# Side-chain replacements in a minibinder against a bacterial DUF3168 protein

The binder covered a surface formed mainly by strands and adjoining loops of a bacterial DUF3168 domain-containing protein, where aromatic and aliphatic side chains lay among polar and charged ones. All structures and binding effects described here were computed, and none was measured in a laboratory.

Target sequence: MKRSPVSPLNKALFERLKSQMVAPVYDHVPAGKKAPYVVLTDTAAQGWTTKTISGAEVTATIKIISEYQGDKEVAELCDRAISAIQREPLVLTDEWQVVLSNVDSHAVERLETHREATVTFKFTIIDTEE

Starting binder sequence: QRFLSYLPWRQREKAERVFRRYERAIRRRARRLYEDVDGPSNNFDKWIVVALVLAIRKLERAAANQ

Structure prediction before any mutation:
Amino acid sequence: MKRSPVSPLNKALFERLKSQMVAPVYDHVPAGKKAPYVVLTDTAAQGWTTKTISGAEVTATIKIISEYQGDKEVAELCDRAISAIQREPLVLTDEWQVVLSNVDSHAVERLETHREATVTFKFTIIDTEE
Amino acid sequence: QRFLSYLPWRQREKAERVFRRYERAIRRRARRLYEDVDGPSNNFDKWIVVALVLAIRKLERAAANQ
């Protein structure tokens, strides 16, 4: 893949989440930060080509950390994150356009002192360079 | 149409209207993309969505040039 949409996607994802979430959003696992918060953890891409267009399949994972006793806070934060990403297409810089966007998986883990949600999004992104 | 679930929510109504009007052309392009692709994905419905978004983009560009 000559060019990659990964950096434009990460920037757009981060900016959308920062603008829409009520909790802080980090692009790294924070140290000493108070819950709740959102972390962008992983982005993976596989490129594809055809005779007429090229693009990539991109999977992006976020984690949501909540110390509320029960599932209410983490569930509300997950719903908000999903809405933030899925209501309208992410707008990427340069020639990239998101054409498919969906939630691939969503799971909540109950840990000793907190809840941790993992939400995975899948995107199909095309190169619109004419 | 199950493939609409691959679209961001606010795009789904317009996408459905465009698909209904141009379905034959969109399915034909989707088949060509599916048969031609070098890379991941063997899900034909995703290629219907790609072809649909390309059709919408073409229509929007045509309207902007009026």

The 66-residue binder had two helices and flanking loops. Each variant was built on and compared with the reference, meaning the best design so far, initially the starting one. Replacements always refer to the binder.

## 1. Q11S and W47G

The Q11S/W47G variant was predicted to bind far less strongly than the reference and was discarded. Binder Gln11, in the first helix, had rested against target Pro89, and binder Trp47, in the second, against target Trp48. The variant could not be placed reliably on the target. Glycine removes the aromatic contact and tends to destabilize helices, a plausible but unisolated cause.

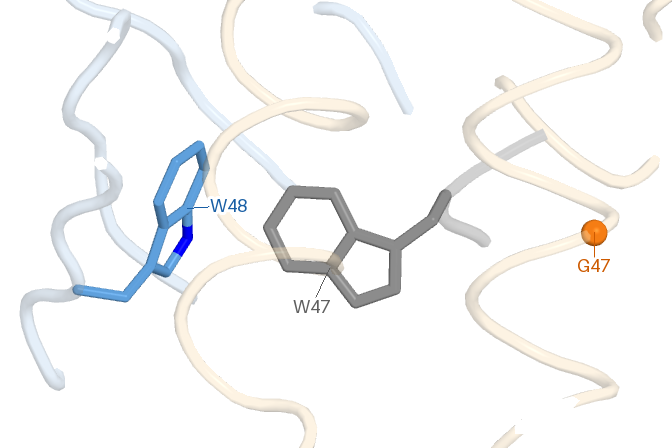
W47G near target Trp48, with the variant laid onto the earlier pose and, as in all close-ups, the old side chain gray, the new one orange and target residues blue. Here and below, any dashes link polar atoms that lie close in one sampled model; the text goes by what most predictions agree on, which may be fewer bonds.

## 2. R29L and L33T

R29L with L33T was expected to weaken binding greatly, and neither was kept. In the first helix, binder Leu33 had lain against target Thr50 and Ile53, whereas threonine only grazed Thr50. Binder position 29 lost its faint contact with target Thr52 and Ile53. Reduced nonpolar cover of this target loop may have contributed.

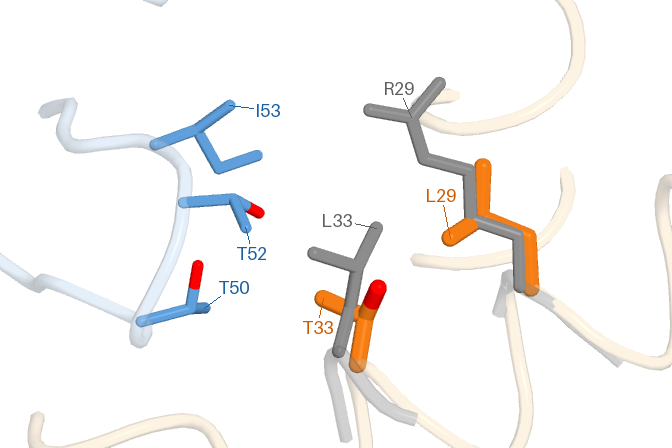
L33T and R29L beside target Thr50, Thr52 and Ile53.

## 3. L7M, Q11R and W47Q

The L7M/Q11R/W47Q variant bound far worse in the prediction and was dropped. No dependable complex emerged. Binder Leu7 had only brushed target Val99 and Ser101, so losing the ring against target Trp48 was again a likelier cause, although binder Gln11 had also changed both times.

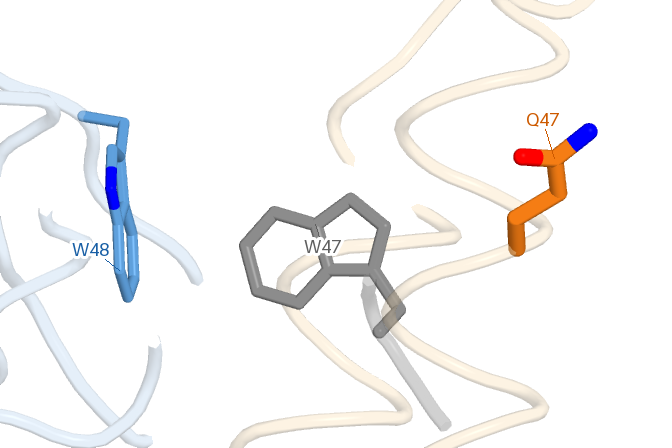
W47Q near target Trp48, with the variant laid onto the earlier pose.

## 4. Y6Q, R10N and L54M

Predicted binding of the Y6Q/R10N/L54M variant fell far below that of the reference, which stayed. Binder Asn10 kept the backbone hydrogen bond to target Arg87 but lacked arginine's salt bridge to target Glu88. Binder Gln6 still met target Leu100 and Ser101, and binder Met54 settled against target Ile53. The lost charge pair may have mattered, though a repulsion from Arg87 disappeared with it.

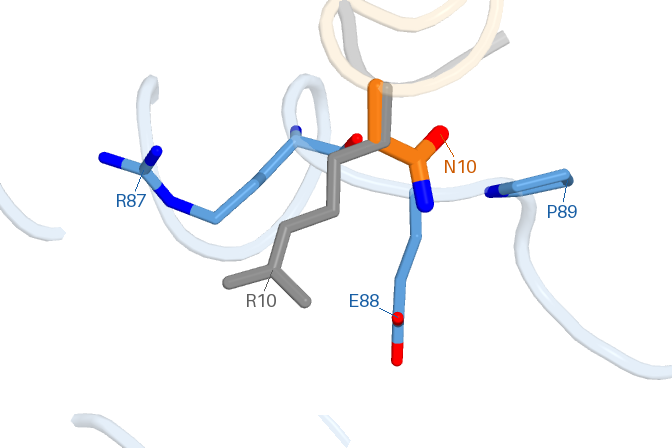
R10N beside target Arg87, Glu88 and Pro89.

## 5. W9T and L33Q

W9T with L33Q was expected to make binding much weaker, and the pair was set aside. Binder Trp9, early in the first helix, had spread across target Ile82, Ser83, Gln86 and Arg87; the small threonine retained only a backbone hydrogen bond to Gln86. Binder Gln33 maintained leucine's contacts and added hydrogen bonds to target Thr50 and Thr52. These apparently did not compensate for the nonpolar surface lost at the two positions.

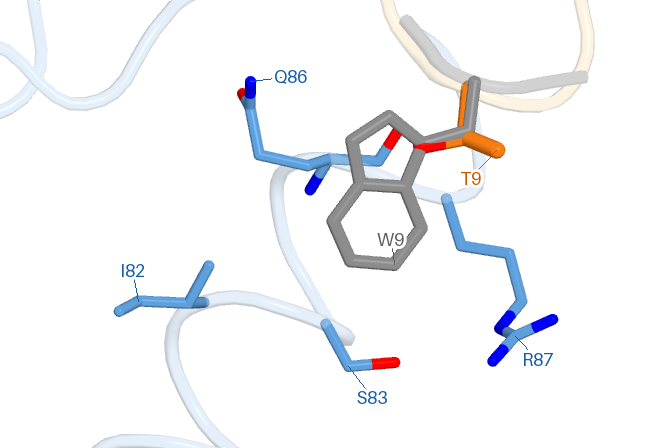
W9T beside target Ile82, Ser83, Gln86 and Arg87.

## 6. P8N, N42L and V50I

The P8N/N42L/V50I variant was predicted to bind better and became the reference. Binder Leu42, in the loop between the helices, reached target Trp48 and Glu57, where asparagine had made no lasting contact. In the second helix, binder Ile50 sat against target Trp48, Thr124 and Ile126, turning valine's glancing approach into firmer contact. Binder Lys46 also gained a salt bridge to target Glu57.

Binder Asn8, by contrast, largely gave up proline's contacts with target Glu88, Pro89 and Ser101, and binder Trp9 loosened its hold. Added nonpolar contact around target Trp48 probably outweighed these losses, but no single replacement could be credited.

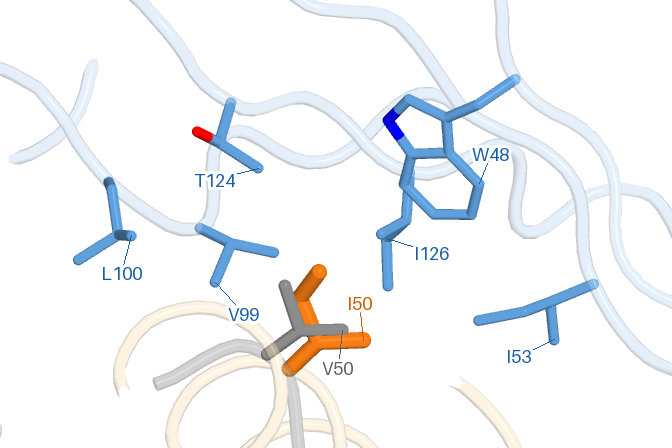
V50I among target Trp48, Ile53, Val99, Leu100, Thr124 and Ile126.

## 7. Y6H and V49A

The Y6H/V49A variant was computed to bind more strongly than the reference and replaced it. In the N-terminal loop, binder Tyr6 had contacted target Leu100. Histidine, a smaller ring able to donate or accept hydrogen bonds, also reached target Pro89 and Ser101 and bonded to the backbone of target Val99. Binder Ala49 remained against Leu100 but withdrew from Val99, which binder Ile50 now touched. Either change could have improved the fit along this strand.

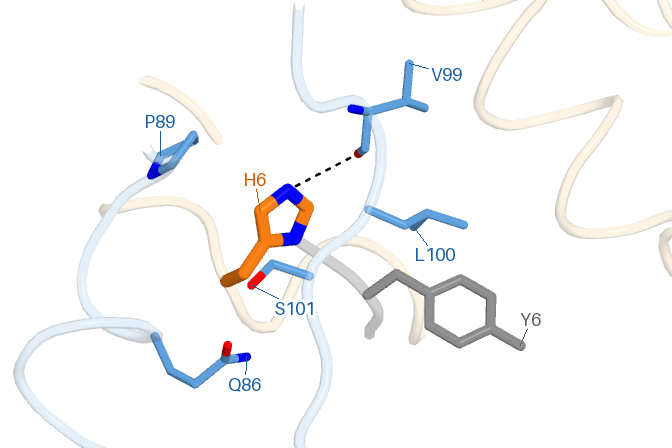
Y6H near target Gln86, Pro89, Val99, Leu100 and Ser101, with the old binder laid onto the new pose.

## 8. R10P, D36E and V37A

R10P, D36E and V37A together left expected binding about the same and were not adopted. Binder Arg10 no longer engaged the target in the reference, and proline there met target Pro89. Binder Glu36, at the end of the first helix, preserved aspartate's contacts with target Thr50 and Lys51, including the hydrogen bond to the Lys51 backbone. Binder Ala37 lost most of valine's contact with target Trp48 and Thr50, at no evident net cost.

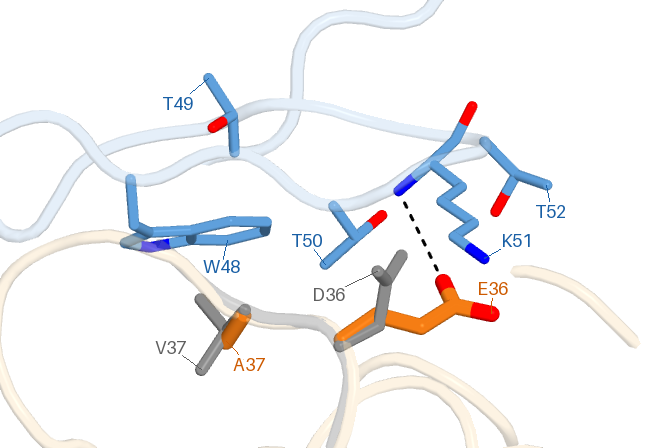
D36E and V37A along target Trp48, Thr49, Thr50, Lys51 and Thr52.

## 9. F3M, D38E and G39F

The F3M/D38E/G39F variant bound worse in the model and was not retained. Binder Met3 still touched target Leu100, and binder Glu38 kept the backbone hydrogen bond to target Thr49. Binder Phe39 found no partner where glycine had skimmed target Gly47 and Trp48, and binder Val37 lost contact with Trp48. The connecting loop may have needed glycine's conformational freedom.

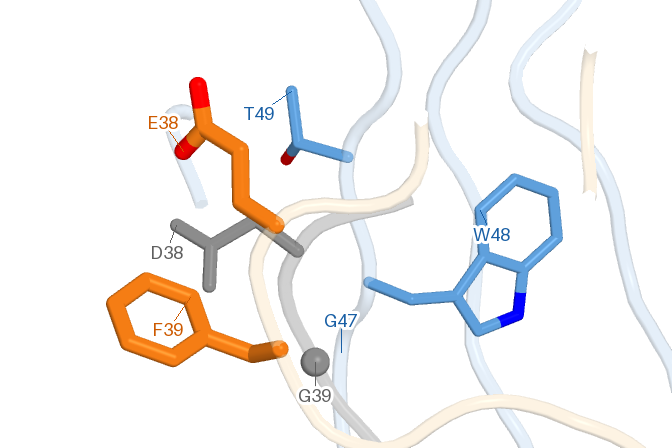
D38E and G39F beside target Gly47, Trp48 and Thr49.

## 10. F3W, W9V and V53T

The F3W/W9V/V53T variant was predicted to bind about as strongly as the reference, which was kept. Binder Trp3 met target Leu100 more faintly than phenylalanine had, and binder Thr53, similar in shape to valine, stayed against target Val99. Binder Trp9 had already disengaged in the reference, which probably explained why its ring was dispensable here, unlike in variant 5.

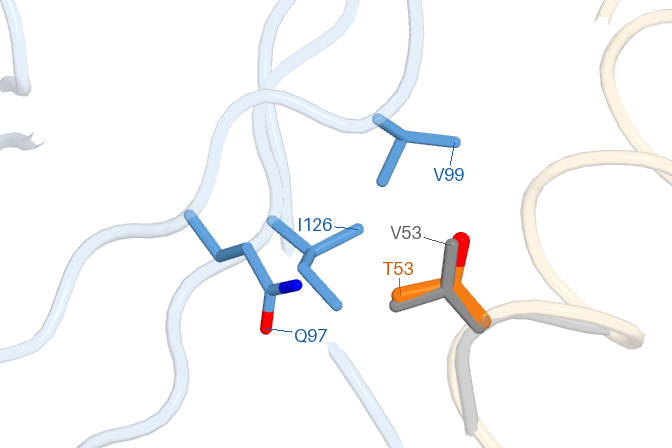
V53T near target Gln97, Val99 and Ile126.

## 11. R12P and D36E

R12P with D36E was expected to make binding neither stronger nor weaker, and the reference stood. Binder position 12 made no sustained target contact as arginine or proline, and binder Glu36 again reproduced aspartate's interactions. As in variant 8, binder His6 traded target Pro89, Val99 and Leu100 for Asn102 and a backbone hydrogen bond to Ser101, suggesting that it had alternative placements.

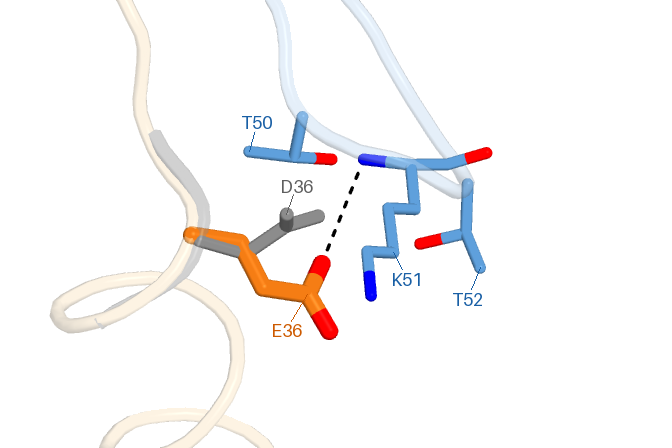
D36E beside target Thr50, Lys51 and Thr52.

## 12. Q11S, D36E and R61A

The Q11S/D36E/R61A variant showed about the same predicted binding and was not carried forward. Binder Ser11 gave up only a marginal contact with target Pro89, binder position 61 stayed clear of the target, and binder Glu36 behaved as before. Tolerance of Q11S pointed toward W47G as the problem in variant 1, although the reference had since changed.

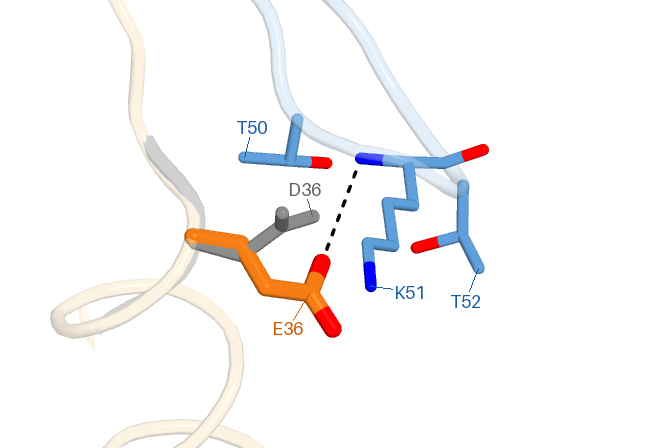
D36E with target Thr50, Lys51 and Thr52.

## 13. K46Q and V53T

The K46Q/V53T variant was computed to bind far less strongly than the reference and was rejected. Binder Gln46 stayed against target Leu100 but, being neutral, lost the salt bridge to target Glu57 along with the repulsion from target Lys122. Binder Thr53 touched target Gln97 and Val99, while binder Arg57 moved its hydrogen bond from Gln97 to target Thr128. Because V53T had been tolerated in variant 10, the missing positive charge was the likelier cause.

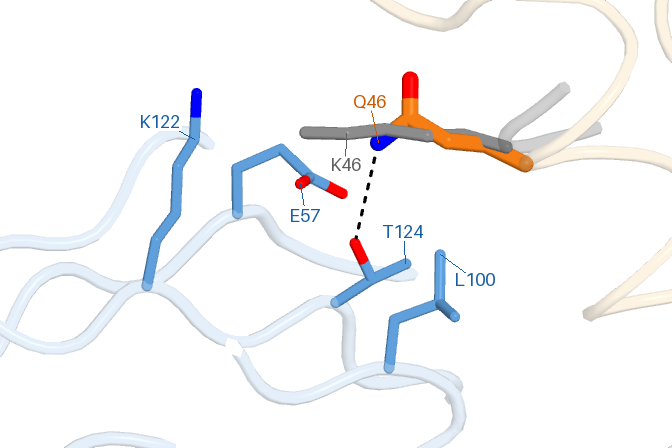
K46Q among target Glu57, Leu100, Lys122 and Thr124.

## 14. H6R, L33N and R57W

H6R, L33N and R57W together were expected to weaken binding sharply and were abandoned. The variant had no trustworthy placement on the target. The changes struck separate sites: binder His6 around target Val99 and Leu100, binder Leu33 against target Thr50 and Ile53, and binder Arg57 at target Gln97 and Thr128. Their effects could not be separated.

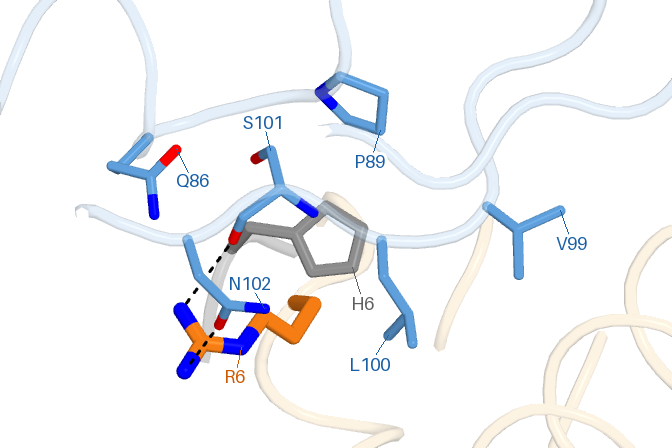
H6R near target Gln86, Pro89, Val99, Leu100, Ser101 and Asn102.

## 15. P40I and I50Y

The P40I/I50Y variant was modelled as binding far worse, so the reference remained. Its position on the target was uncertain. Binder Pro40 had rested on target Gln46 and Trp48, and binder Ile50 among target Trp48, Val99, Thr124 and Ile126. Tyrosine may have been too large for that space, and removing proline may have loosened the connecting loop.

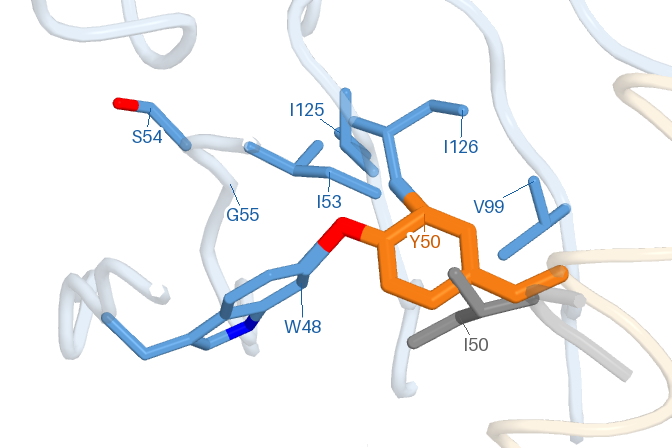
I50Y near target Trp48, Ile53, Ser54, Gly55, Val99, Ile125 and Ile126.

## 16. L33Y and L42F

The L33Y/L42F variant was predicted to bind much less strongly than the reference and was discarded. Both rings kept the leucines' partners: target Thr50 and Ile53 for binder Tyr33, and target Trp48 and Glu57 for binder Phe42. However, hydrogen bonds from binder Asp36 to target Lys51 and from binder Arg57 to target Gln97 disappeared. Extra bulk may have shifted the binder, though the contacts did not fully explain so large a loss.

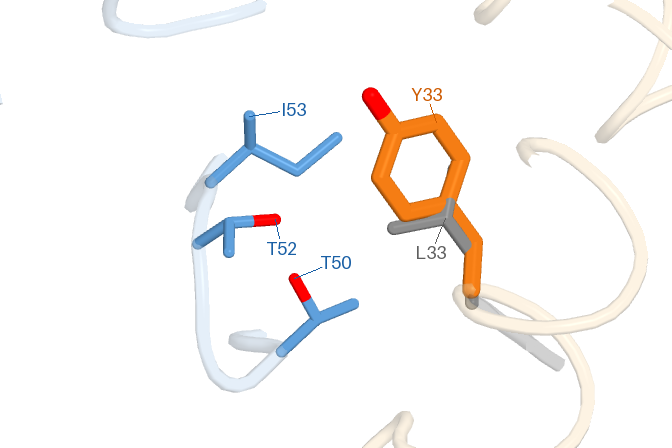
L33Y beside target Thr50, Thr52 and Ile53.

## 17. H6Y, V37A and L42V

H6Y, V37A and L42V together were expected to make binding weaker and were not kept. Binder Tyr6 met target Leu100 and Asn102 but lacked histidine's hydrogen bond to target Val99. Binder Ala37 and the shorter Val42 both fell away from target Trp48, as did binder Ile50. Since V37A had been tolerated in variant 8, the other two replacements were more suspect.

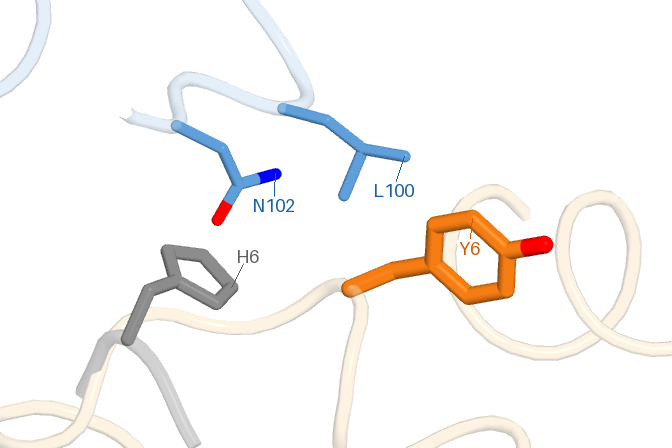
H6Y near target Leu100 and Asn102, with the old binder laid onto the new pose.

## The best design and what the target wants

Variant 7 was the best overall, carrying Y6H, P8N, N42L, V49A and V50I. It was predicted to bind far better than the starting design, with a confidently modelled interface.

Final binder sequence: QRFLSHLNWRQREKAERVFRRYERAIRRRARRLYEDVDGPSLNFDKWIAIALVLAIRKLERAAANQ

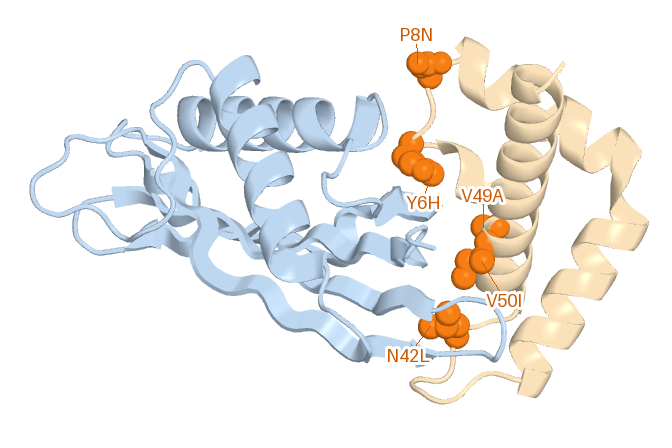
The final complex, with the target pale blue, the binder pale orange and side chains that differ from the start as orange spheres.

The predictions favored nonpolar cover of target Trp48 and its neighbors: a binder tryptophan at 47, proline at 40, and medium-sized aliphatic residues at 42 and 50. They also favored binder Leu33 against target Thr50 and Ile53, and a positive charge at binder position 46 facing target Glu57. Along target Val99 and Leu100, the preferred combination was binder His6 with a small Ala49.

At the margins, binder Asp36 and Asp38 hydrogen-bonded to the target backbone, and binder Arg57 to target Gln97. Binder position 36 accepted either acidic residue, while 9 to 12 and 61 tolerated change in the final background.

Because replacements came in groups, individual preferences remained inferences. The predictions argued against removing the binder's ring at 47 or charge at 46, placing polar residues at 33, and introducing aromatic bulk at 33, 39, 42 or 50.